Mutating a helical minibinder against a bacterial class I tRNA ligase

The surface covered by the binder was a mostly helical face of a bacterial class I tRNA ligase family protein, with aliphatic and aromatic side chains alongside arginines and an acidic, polar patch near the N-terminus. The binder was a 73-residue minibinder, two helices joined by a loop.

Target sequence: VASVDTDNDVRVSMEILGQVSETYRKIRNTLRFLIANTSDFNPATDTVAYADLGAVDKYMTIVFNQLVATINDAYERYDFMAIYKAVVNFVTVDLSAFYLDFAKDVVYIEAANSLERRRMQTVFYDILVKITKLLTPILPHTIEEIWSYLE

Starting binder sequence: MSKFEKKVLKEVARIFSIYMSLLSMLISGIIENKDYSEESLDKIDRVFDRFIGFVKARVDALIEKHKKEEKKQ

The predicted pose of the binder on its target:
Amino acid sequence: VASVDTDNDVRVSMEILGQVSETYRKIRNTLRFLIANTSDFNPATDTVAYADLGAVDKYMTIVFNQLVATINDAYERYDFMAIYKAVVNFVTVDLSAFYLDFAKDVVYIEAANSLERRRMQTVFYDILVKITKLLTPILPHTIEEIWSYLE
Amino acid sequence: MSKFEKKVLKEVARIFSIYMSLLSMLISGIIENKDYSEESLDKIDRVFDRFIGFVKARVDALIEKHKKEEKKQ
């Protein structure tokens, strides 16, 4: 017979799955938005120097660099909980709820090569590229496990 | 937070880190090849769908093991 503690553990686990699913959808939608809005961005010619970024763009660069440092440190300690929490907070609070609220007004309204649009694309591109650097150390040892479940 | 809850969250976080690695490879390929087609973007959706399916399967397995261990006691 299941105890009250076991029933509560099962209920909380279902709540965790619900939260993960909702957070996952936000991350997916946010990344698709970043990719779609960098499709016409050439980093060799269009990158805006940090000094020329707007205040909100500079803030996001700083916050993202802090996230990268946090994740790299957490990987060295195998602290996947810290990685999960840091990524979720960044994507839901800093990126989605804050930065993209400003970005939608800019990327939808401004001319393709306007300075304001290129500033935000510079930040978008930086986020997209650095994701690859965060994840390189894991791949050789975990790919087999993932593929066994995906078949 | 209970011991079991921590176990579930640690497993979710581990799986999340693995799938962020797969997503990073996909994004790098999209950017490097400049392949912004809807087919390429749909791959992002498939990675995220597989993540949710895998997490759900792992959590369900942890729940079943937890129930069996309680019955033994």

All structures were computed, and the effect of each mutation was inferred from the predicted interface rather than measured. Every design was made by mutating the best binder so far, called the working design.

1. Val12Ser, Arg14Phe, Ile30Leu and Arg50Lys together had a strongly negative predicted effect. Binder Val12 had rested against target Val20, while binder Arg14 had touched target Phe80 and formed a salt bridge with target Glu145. The mutant could not be placed reliably. Losing a nonpolar contact and a charge pair may have contributed, but no mutation could be singled out, and the starting sequence was kept.

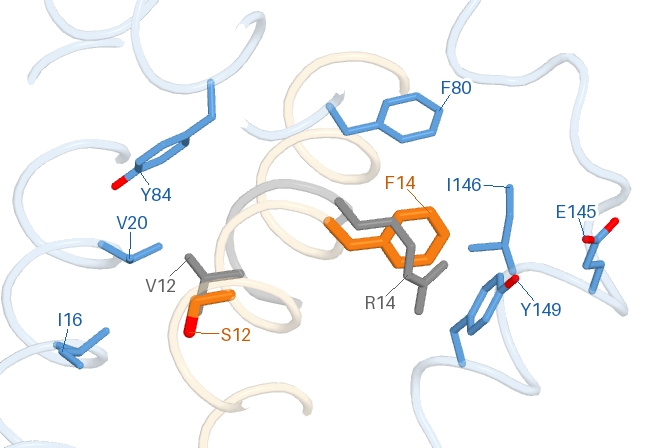
Arg14Phe and Val12Ser, with old side chains in gray, new ones in orange, and target residues including Val20, Phe80 and Glu145 in blue. These views use one predicted model apiece and draw its polar contacts as dashes; only those that persist from model to model count as bonds in the text.

2. Asp60Leu left predicted affinity essentially unchanged. The aspartate had no consistent partner, and the leucine only grazed target Met14, apparently burying too little surface to matter. It was not adopted.

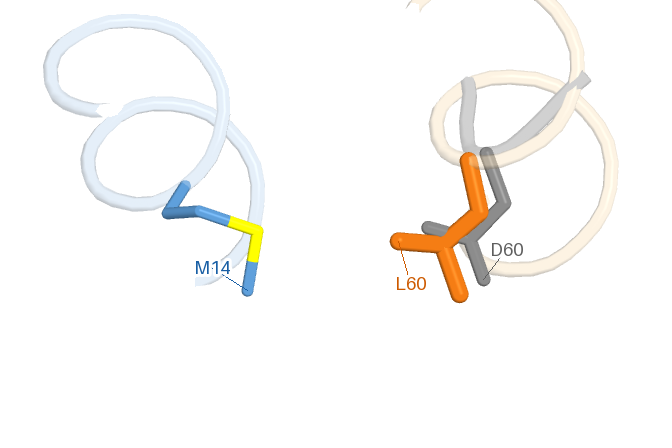
Asp60Leu beside target Met14.

3. With Ser21Phe, Ile27Asp, Arg58Met and Glu70His, the modelled interface deteriorated severely. Binder Ser21 had hydrogen-bonded to the backbone of target Leu135, binder Ile27 had met target Leu128, and binder Glu70 had hydrogen-bonded to target Thr6. No dependable binding mode emerged, and the set was dropped. Crowding by the new ring and a carboxylate among nonpolar groups were both possible causes.

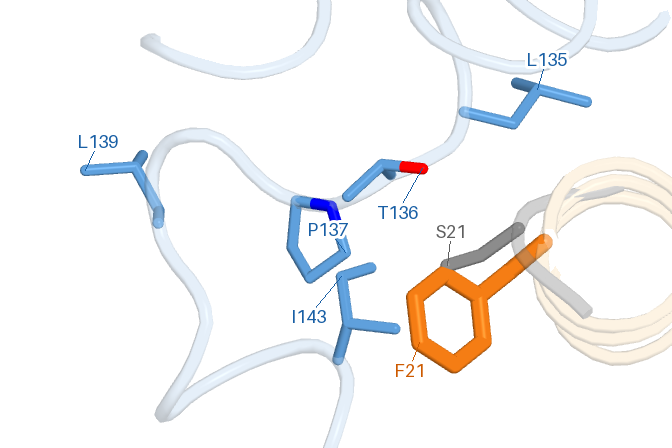
Ser21Phe with target Leu135, Thr136, Pro137, Leu139 and Ile143.

4. Ile31Leu came out level in the prediction and was set aside. Both isomers lay against target Tyr125 and Leu128, as might be expected of such similar side chains. An added contact between binder Tyr36 and target Thr38 brought no evident benefit.

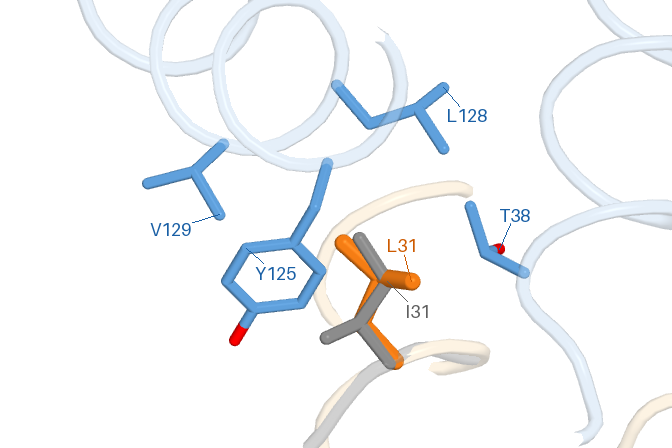
Ile31Leu near target Thr38, Tyr125, Leu128 and Val129.

5. Ile27Phe, Tyr36Glu, Arg50Asp and Val59Lys made predicted affinity fall sharply and were discarded. Binder Tyr36 had covered target Ile35 and Ser39, and binder Val59 had sat against target Leu17. Putting charges at these largely nonpolar contacts could have been costly, although the mutant's placement was too uncertain to show it.

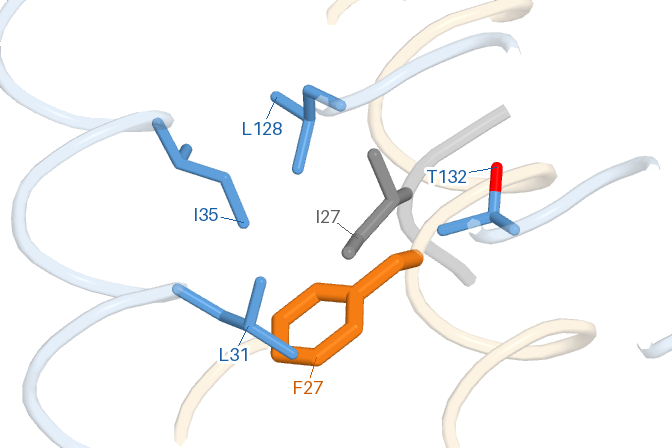
Ile27Phe among target Leu31, Ile35, Leu128 and Thr132.

6. Phe51Met, in the second helix, increased predicted affinity. The phenylalanine had touched target Val20 and Tyr24, whereas the methionine kept only the tyrosine. Binder Tyr36 and Asp45 gained packing against target Thr38 and Arg28 respectively, and binder Ile52 left target Ser21. The flexible side chain may have let the helix settle more comfortably than the rigid ring had. This became the working design.

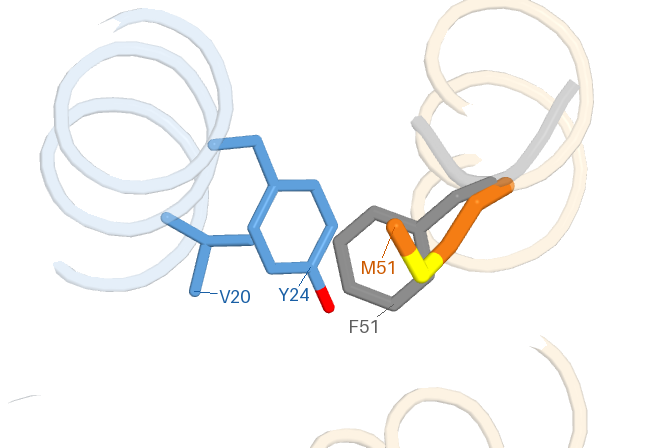
Phe51Met with target Val20 and Tyr24.

7. The design carrying Phe16Tyr, Tyr19Lys, Lys56Met and Glu70Leu came out far behind in the prediction. Binder Phe16 had nestled among target Tyr24, Ile27, Tyr84 and Val87, and binder Tyr19 had touched target Ile146. A hydroxyl or a charge is expensive to bury without a partner, which offered a possible explanation. No trustworthy complex was obtained to check this, and none of the mutations was kept.

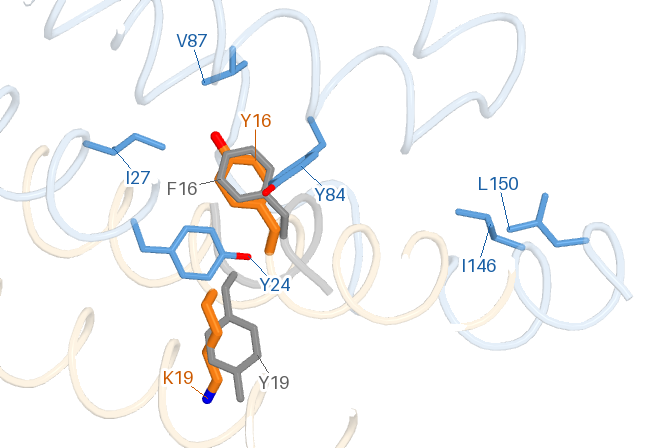
Phe16Tyr and Tyr19Lys with target Tyr24, Ile27, Tyr84, Val87 and Ile146.

8. For Val12Ala, Ile27Leu, Ile30Pro and His66Phe, the predicted effect was strongly negative. Binder Val12 had contacted target Val20 and Tyr84, and binder His66 had made a hydrogen bond to target Asp9 that phenylalanine could not supply. Proline, lacking a backbone amide hydrogen, may also have disrupted the first helix. The new contacts could not be resolved, and the working design stood.

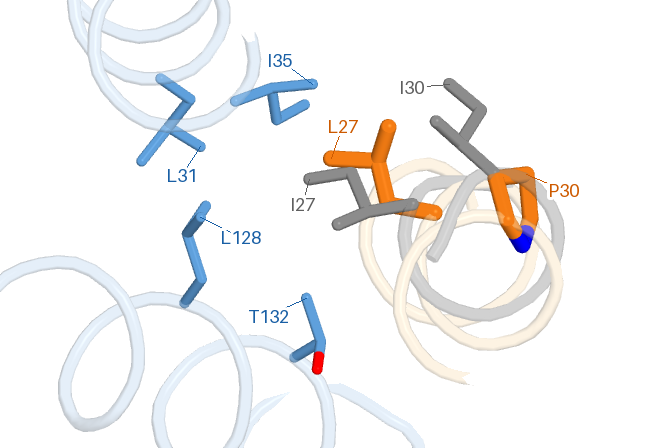
Ile27Leu and Ile30Pro near target Leu31, Ile35, Leu128 and Thr132.

9. With Glu5Ile, Ser17Leu, Ile31Leu and Leu41Met, the modelled interface improved. Binder Ile5 kept the glutamate's contact with target Val12 and added target Asp9, and the swap removed a negative charge near that acid. Binder Leu17 offered target Phe80 more nonpolar surface than serine had. Binder Met41 stayed on target Ile35 and exchanged a backbone hydrogen bond to target Arg32 for packing against it. Binder Leu31 kept target Leu128 but not Tyr125, and some packing elsewhere on the first helix was lost. Since Ile31Leu had been neutral alone, the gain probably arose among the other mutations, whose shares could not be separated. All four joined Phe51Met in the working design.

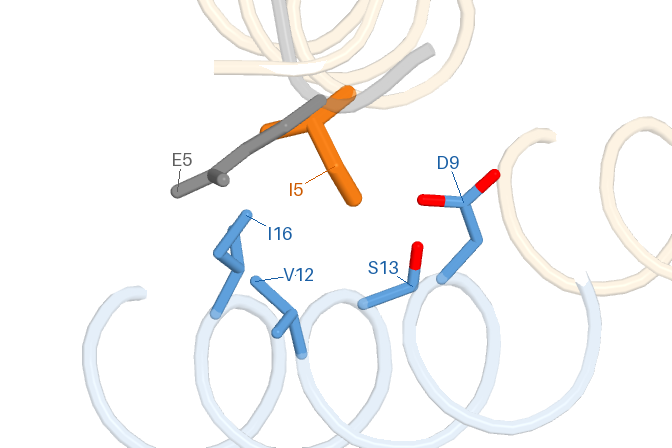
Glu5Ile with target Asp9, Val12, Ser13 and Ile16.

10. Ser24Gly had a neutral predicted effect and was not retained. The serine had leaned on target Thr132, while glycine only brushed target Thr132 and Thr136, suggesting that this side chain contributed little.

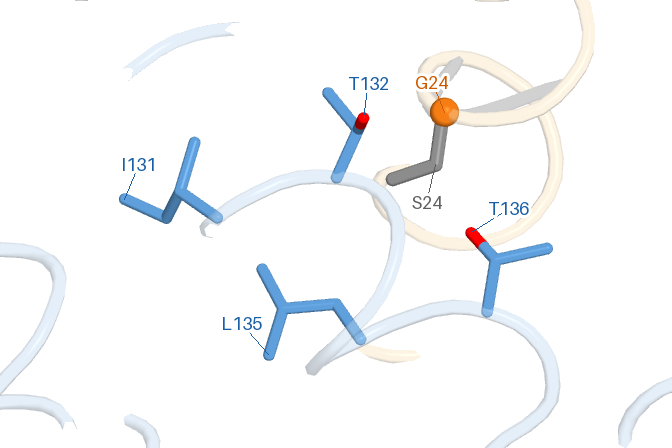
Ser24Gly beside target Ile131, Thr132, Leu135 and Thr136.

11. Predicted affinity held steady with Ile27Ser. The serine kept target Ile35 but lost target Thr132, while nearby binder Met20, Leu23 and Ile30 gained contacts that may have compensated. A large hydrophobic residue thus seemed dispensable here, though the working design kept its isoleucine.

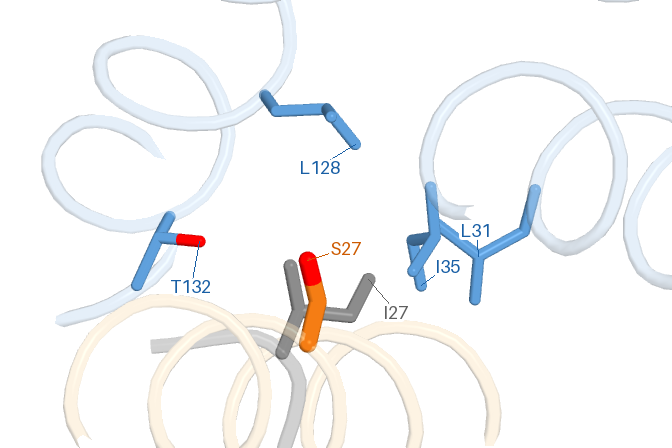
Ile27Ser among target Leu31, Ile35, Leu128 and Thr132.

12. Val8Asn, Met25Phe, Asp45Gln and Glu70Tyr decreased predicted affinity greatly. The binder shifted, and its position 8 traded packing on target Ile16 for a hydrogen bond to target Ser13. The salt bridges from binder Asp45 to target Arg28 and Arg32 gave way to a glutamine hydrogen bond with the latter. Binder Tyr70 found hydrogen bonds to target Asp7, but binder Phe25 had no stable partner and binder Phe48 lost target Ile27 and Leu31. The new polar contacts apparently did not repay the lost charge pairing and packing, and the design was dropped.

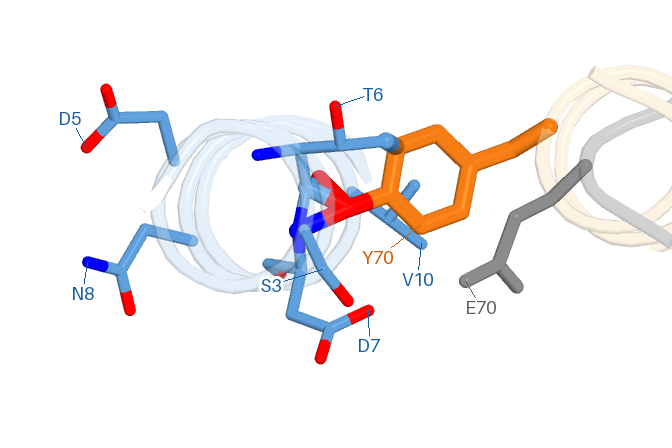
Glu70Tyr near target Ser3, Thr6, Asp7 and Val10, with the old binder laid onto the new pose.

13. Ser21Thr made no appreciable difference to the prediction and was not taken forward. Serine had only skimmed target Leu135, Thr136 and Pro137, and threonine just reached the leucine, so the extra methyl group seemed to find little to do.

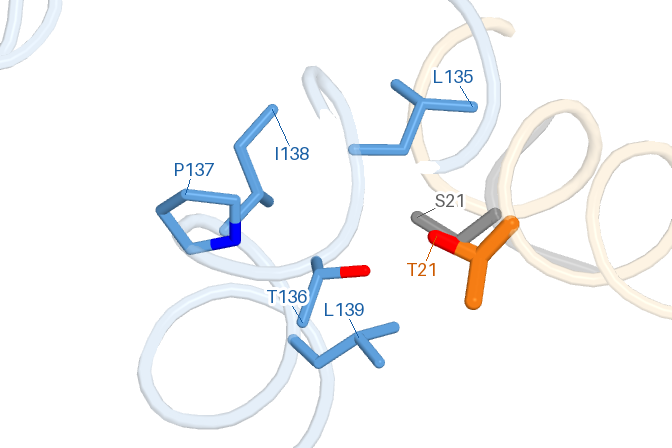
Ser21Thr alongside target residues Leu135 to Leu139.

14. Lys10Glu came out even with the working design in the prediction. Contact with target Met81 became marginal, while binder Ile27 picked up target Leu128. The sign of the charge appeared unimportant here, and the lysine stayed.

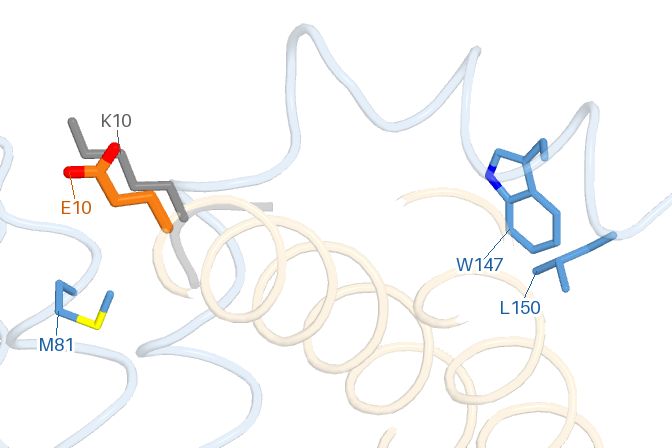
Lys10Glu with target Met81, Trp147 and Leu150.

15. After Phe4Leu, the modelled interface was about as good as before. The ring had touched target Asp9, and the leucine also reached target Val10 and Ser13. However, binder His66 and Glu70 lost their hydrogen bonds to target Asp9 and Ser3 respectively. Gains and losses may have cancelled, and the mutation was left out.

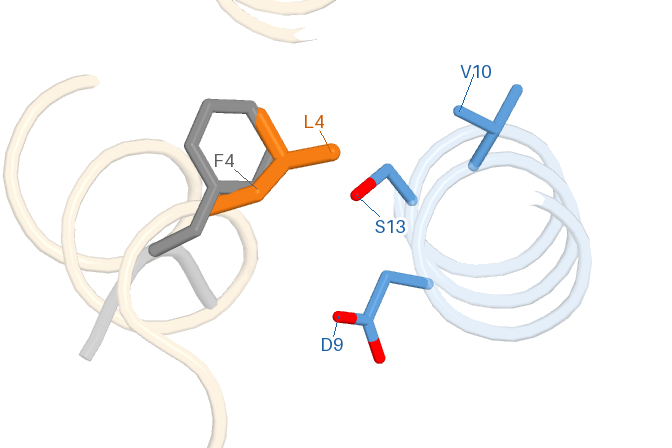
Phe4Leu beside target Asp9, Val10 and Ser13.

16. Lys10Leu, Ser21Gln, Ile63Ser and Lys67Pro brought a large fall in predicted affinity. Binder Gln21 hydrogen-bonded to the backbone of target Thr136, but the binder moved and its Tyr36 came away from target Thr38 and Ser39. Binder Ser63 kept target Val10 while losing target Ser13, and binder Leu10 hardly reached target Met81. Binder Pro67 made no lasting contact and may have distorted the second helix. The set was rejected, with the individual effects unresolved.

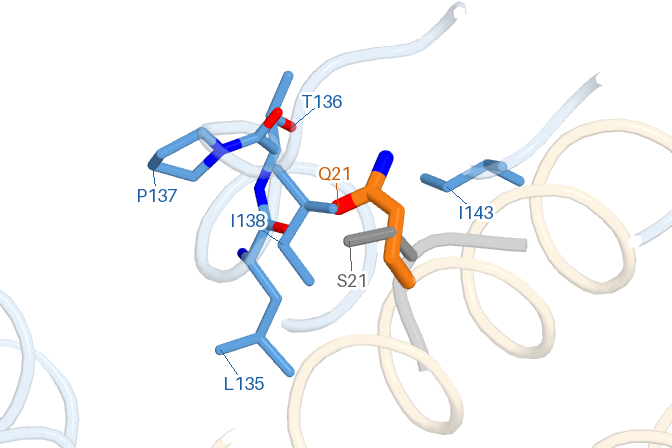
Ser21Gln near target Thr136, Ile138 and Ile143, with the old binder superimposed on the new pose.

17. The predicted effect of Arg14Gln was negligible. Arginine had lain against target Trp147, and glutamine instead hydrogen-bonded to target Glu145. This looked like an even trade, and arginine was retained.

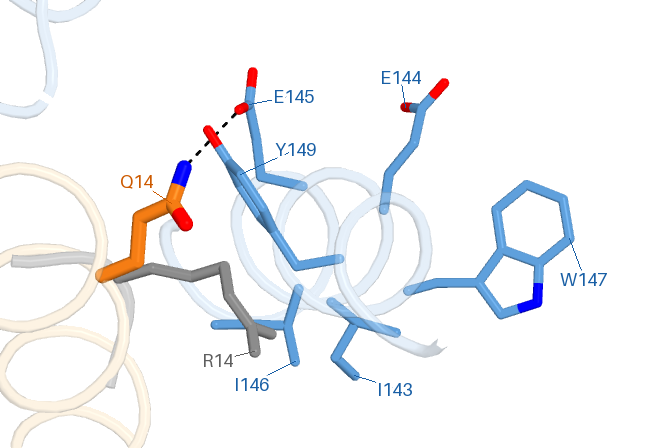
Arg14Gln with target Ile143, Glu145, Ile146 and Trp147.

18. Asp49Glu left predicted affinity about where it was and was not adopted. The longer side chain turned a glancing contact with target Arg28 into a salt bridge, so the contacts alone did not explain the result. Binder Asp45 already paired with that arginine, perhaps leaving little to gain.

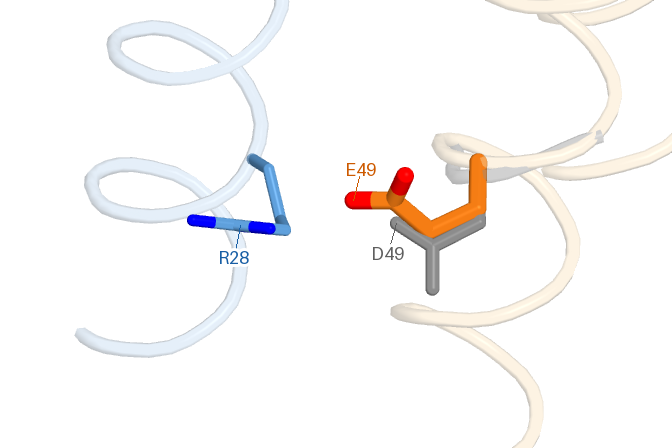
Asp49Glu beside target Arg28.

19. Ile5Tyr, Val8Phe, Ser21Leu and Met25Asn came out behind in the prediction and were not kept. Binder Tyr5 left target Asp9 and reached target Ile16, which binder Phe8 also touched along with target Leu17. Binder Leu9 lost its own contact with that isoleucine, suggesting that the rings crowded a patch already served by smaller side chains. Binder Leu21 remained at the fringe of the interface, and binder Asn25 lost the methionine's faint contact with target Pro137.

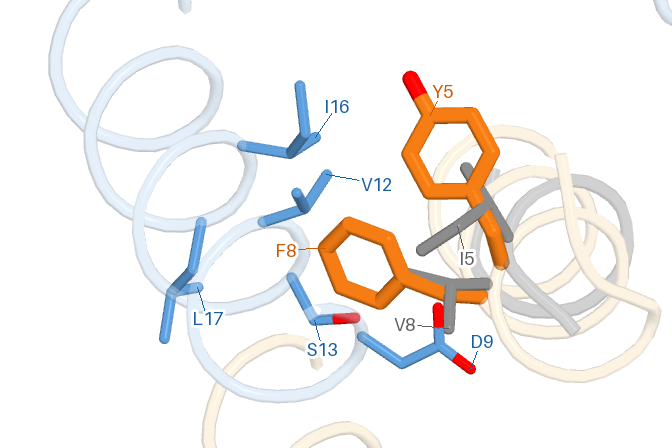
Ile5Tyr and Val8Phe with target Asp9, Val12, Ser13, Ile16 and Leu17.

The best design overall was design 9, carrying Glu5Ile, Ser17Leu, Ile31Leu, Leu41Met and Phe51Met. It came out far ahead of the starting binder in the prediction, with a confidently modelled interface.

Final binder sequence: MSKFIKKVLKEVARIFLIYMSLLSMLISGILENKDYSEESMDKIDRVFDRMIGFVKARVDALIEKHKKEEKKQ

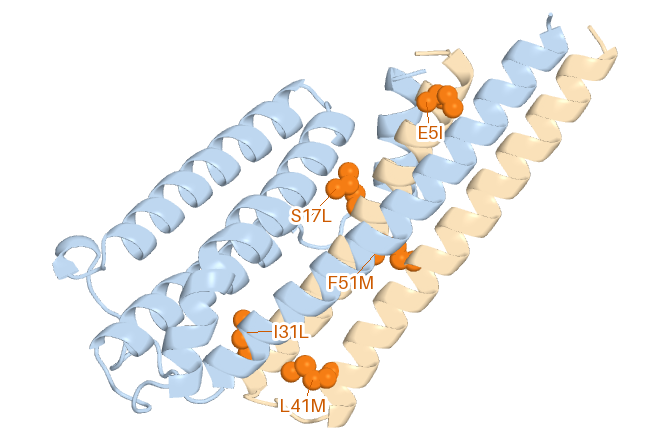
The final complex, with the target in pale blue, the binder in pale orange and the side chains that differ from the start as orange spheres.

On the binder's first helix, the predictions favored a largely nonpolar face. Binder Ile5, Val8, Leu9 and Val12 followed the target ridge of Val12, Ile16 and Val20. Binder Phe16 sat among target Tyr24, Ile27, Tyr84, Val87 and Val88, and binder Leu17 covered target Phe80. In the loop, the ring of binder Tyr36 lay over target Ile35, Thr38 and Ser39.

On the second helix, they favored flexible methionine over phenylalanine at binder position 51, against target Tyr24, the only gain traced to a single mutation. The best model also had nonpolar binder Met41, Phe48, Val59 and Ile63 along the target surface, an acid at binder position 45 facing target Arg28 and Arg32, and binder His66 and Glu70 hydrogen-bonding near the target's N-terminus.

The single substitutions tried at binder positions 4, 10, 14, 21, 24, 27, 31, 49 and 60 were tolerated without predicted benefit, even when they added contacts. The predictions disfavored combinations that put proline in a helix, placed polar or charged groups at binder positions 8, 12, 16 or 59, removed the acid at 45 or 70, or added bulk at 5, 8 or 21 through rings or, at 21, long side chains. Because these mutations were tried in groups, each remained a caution rather than an established cause.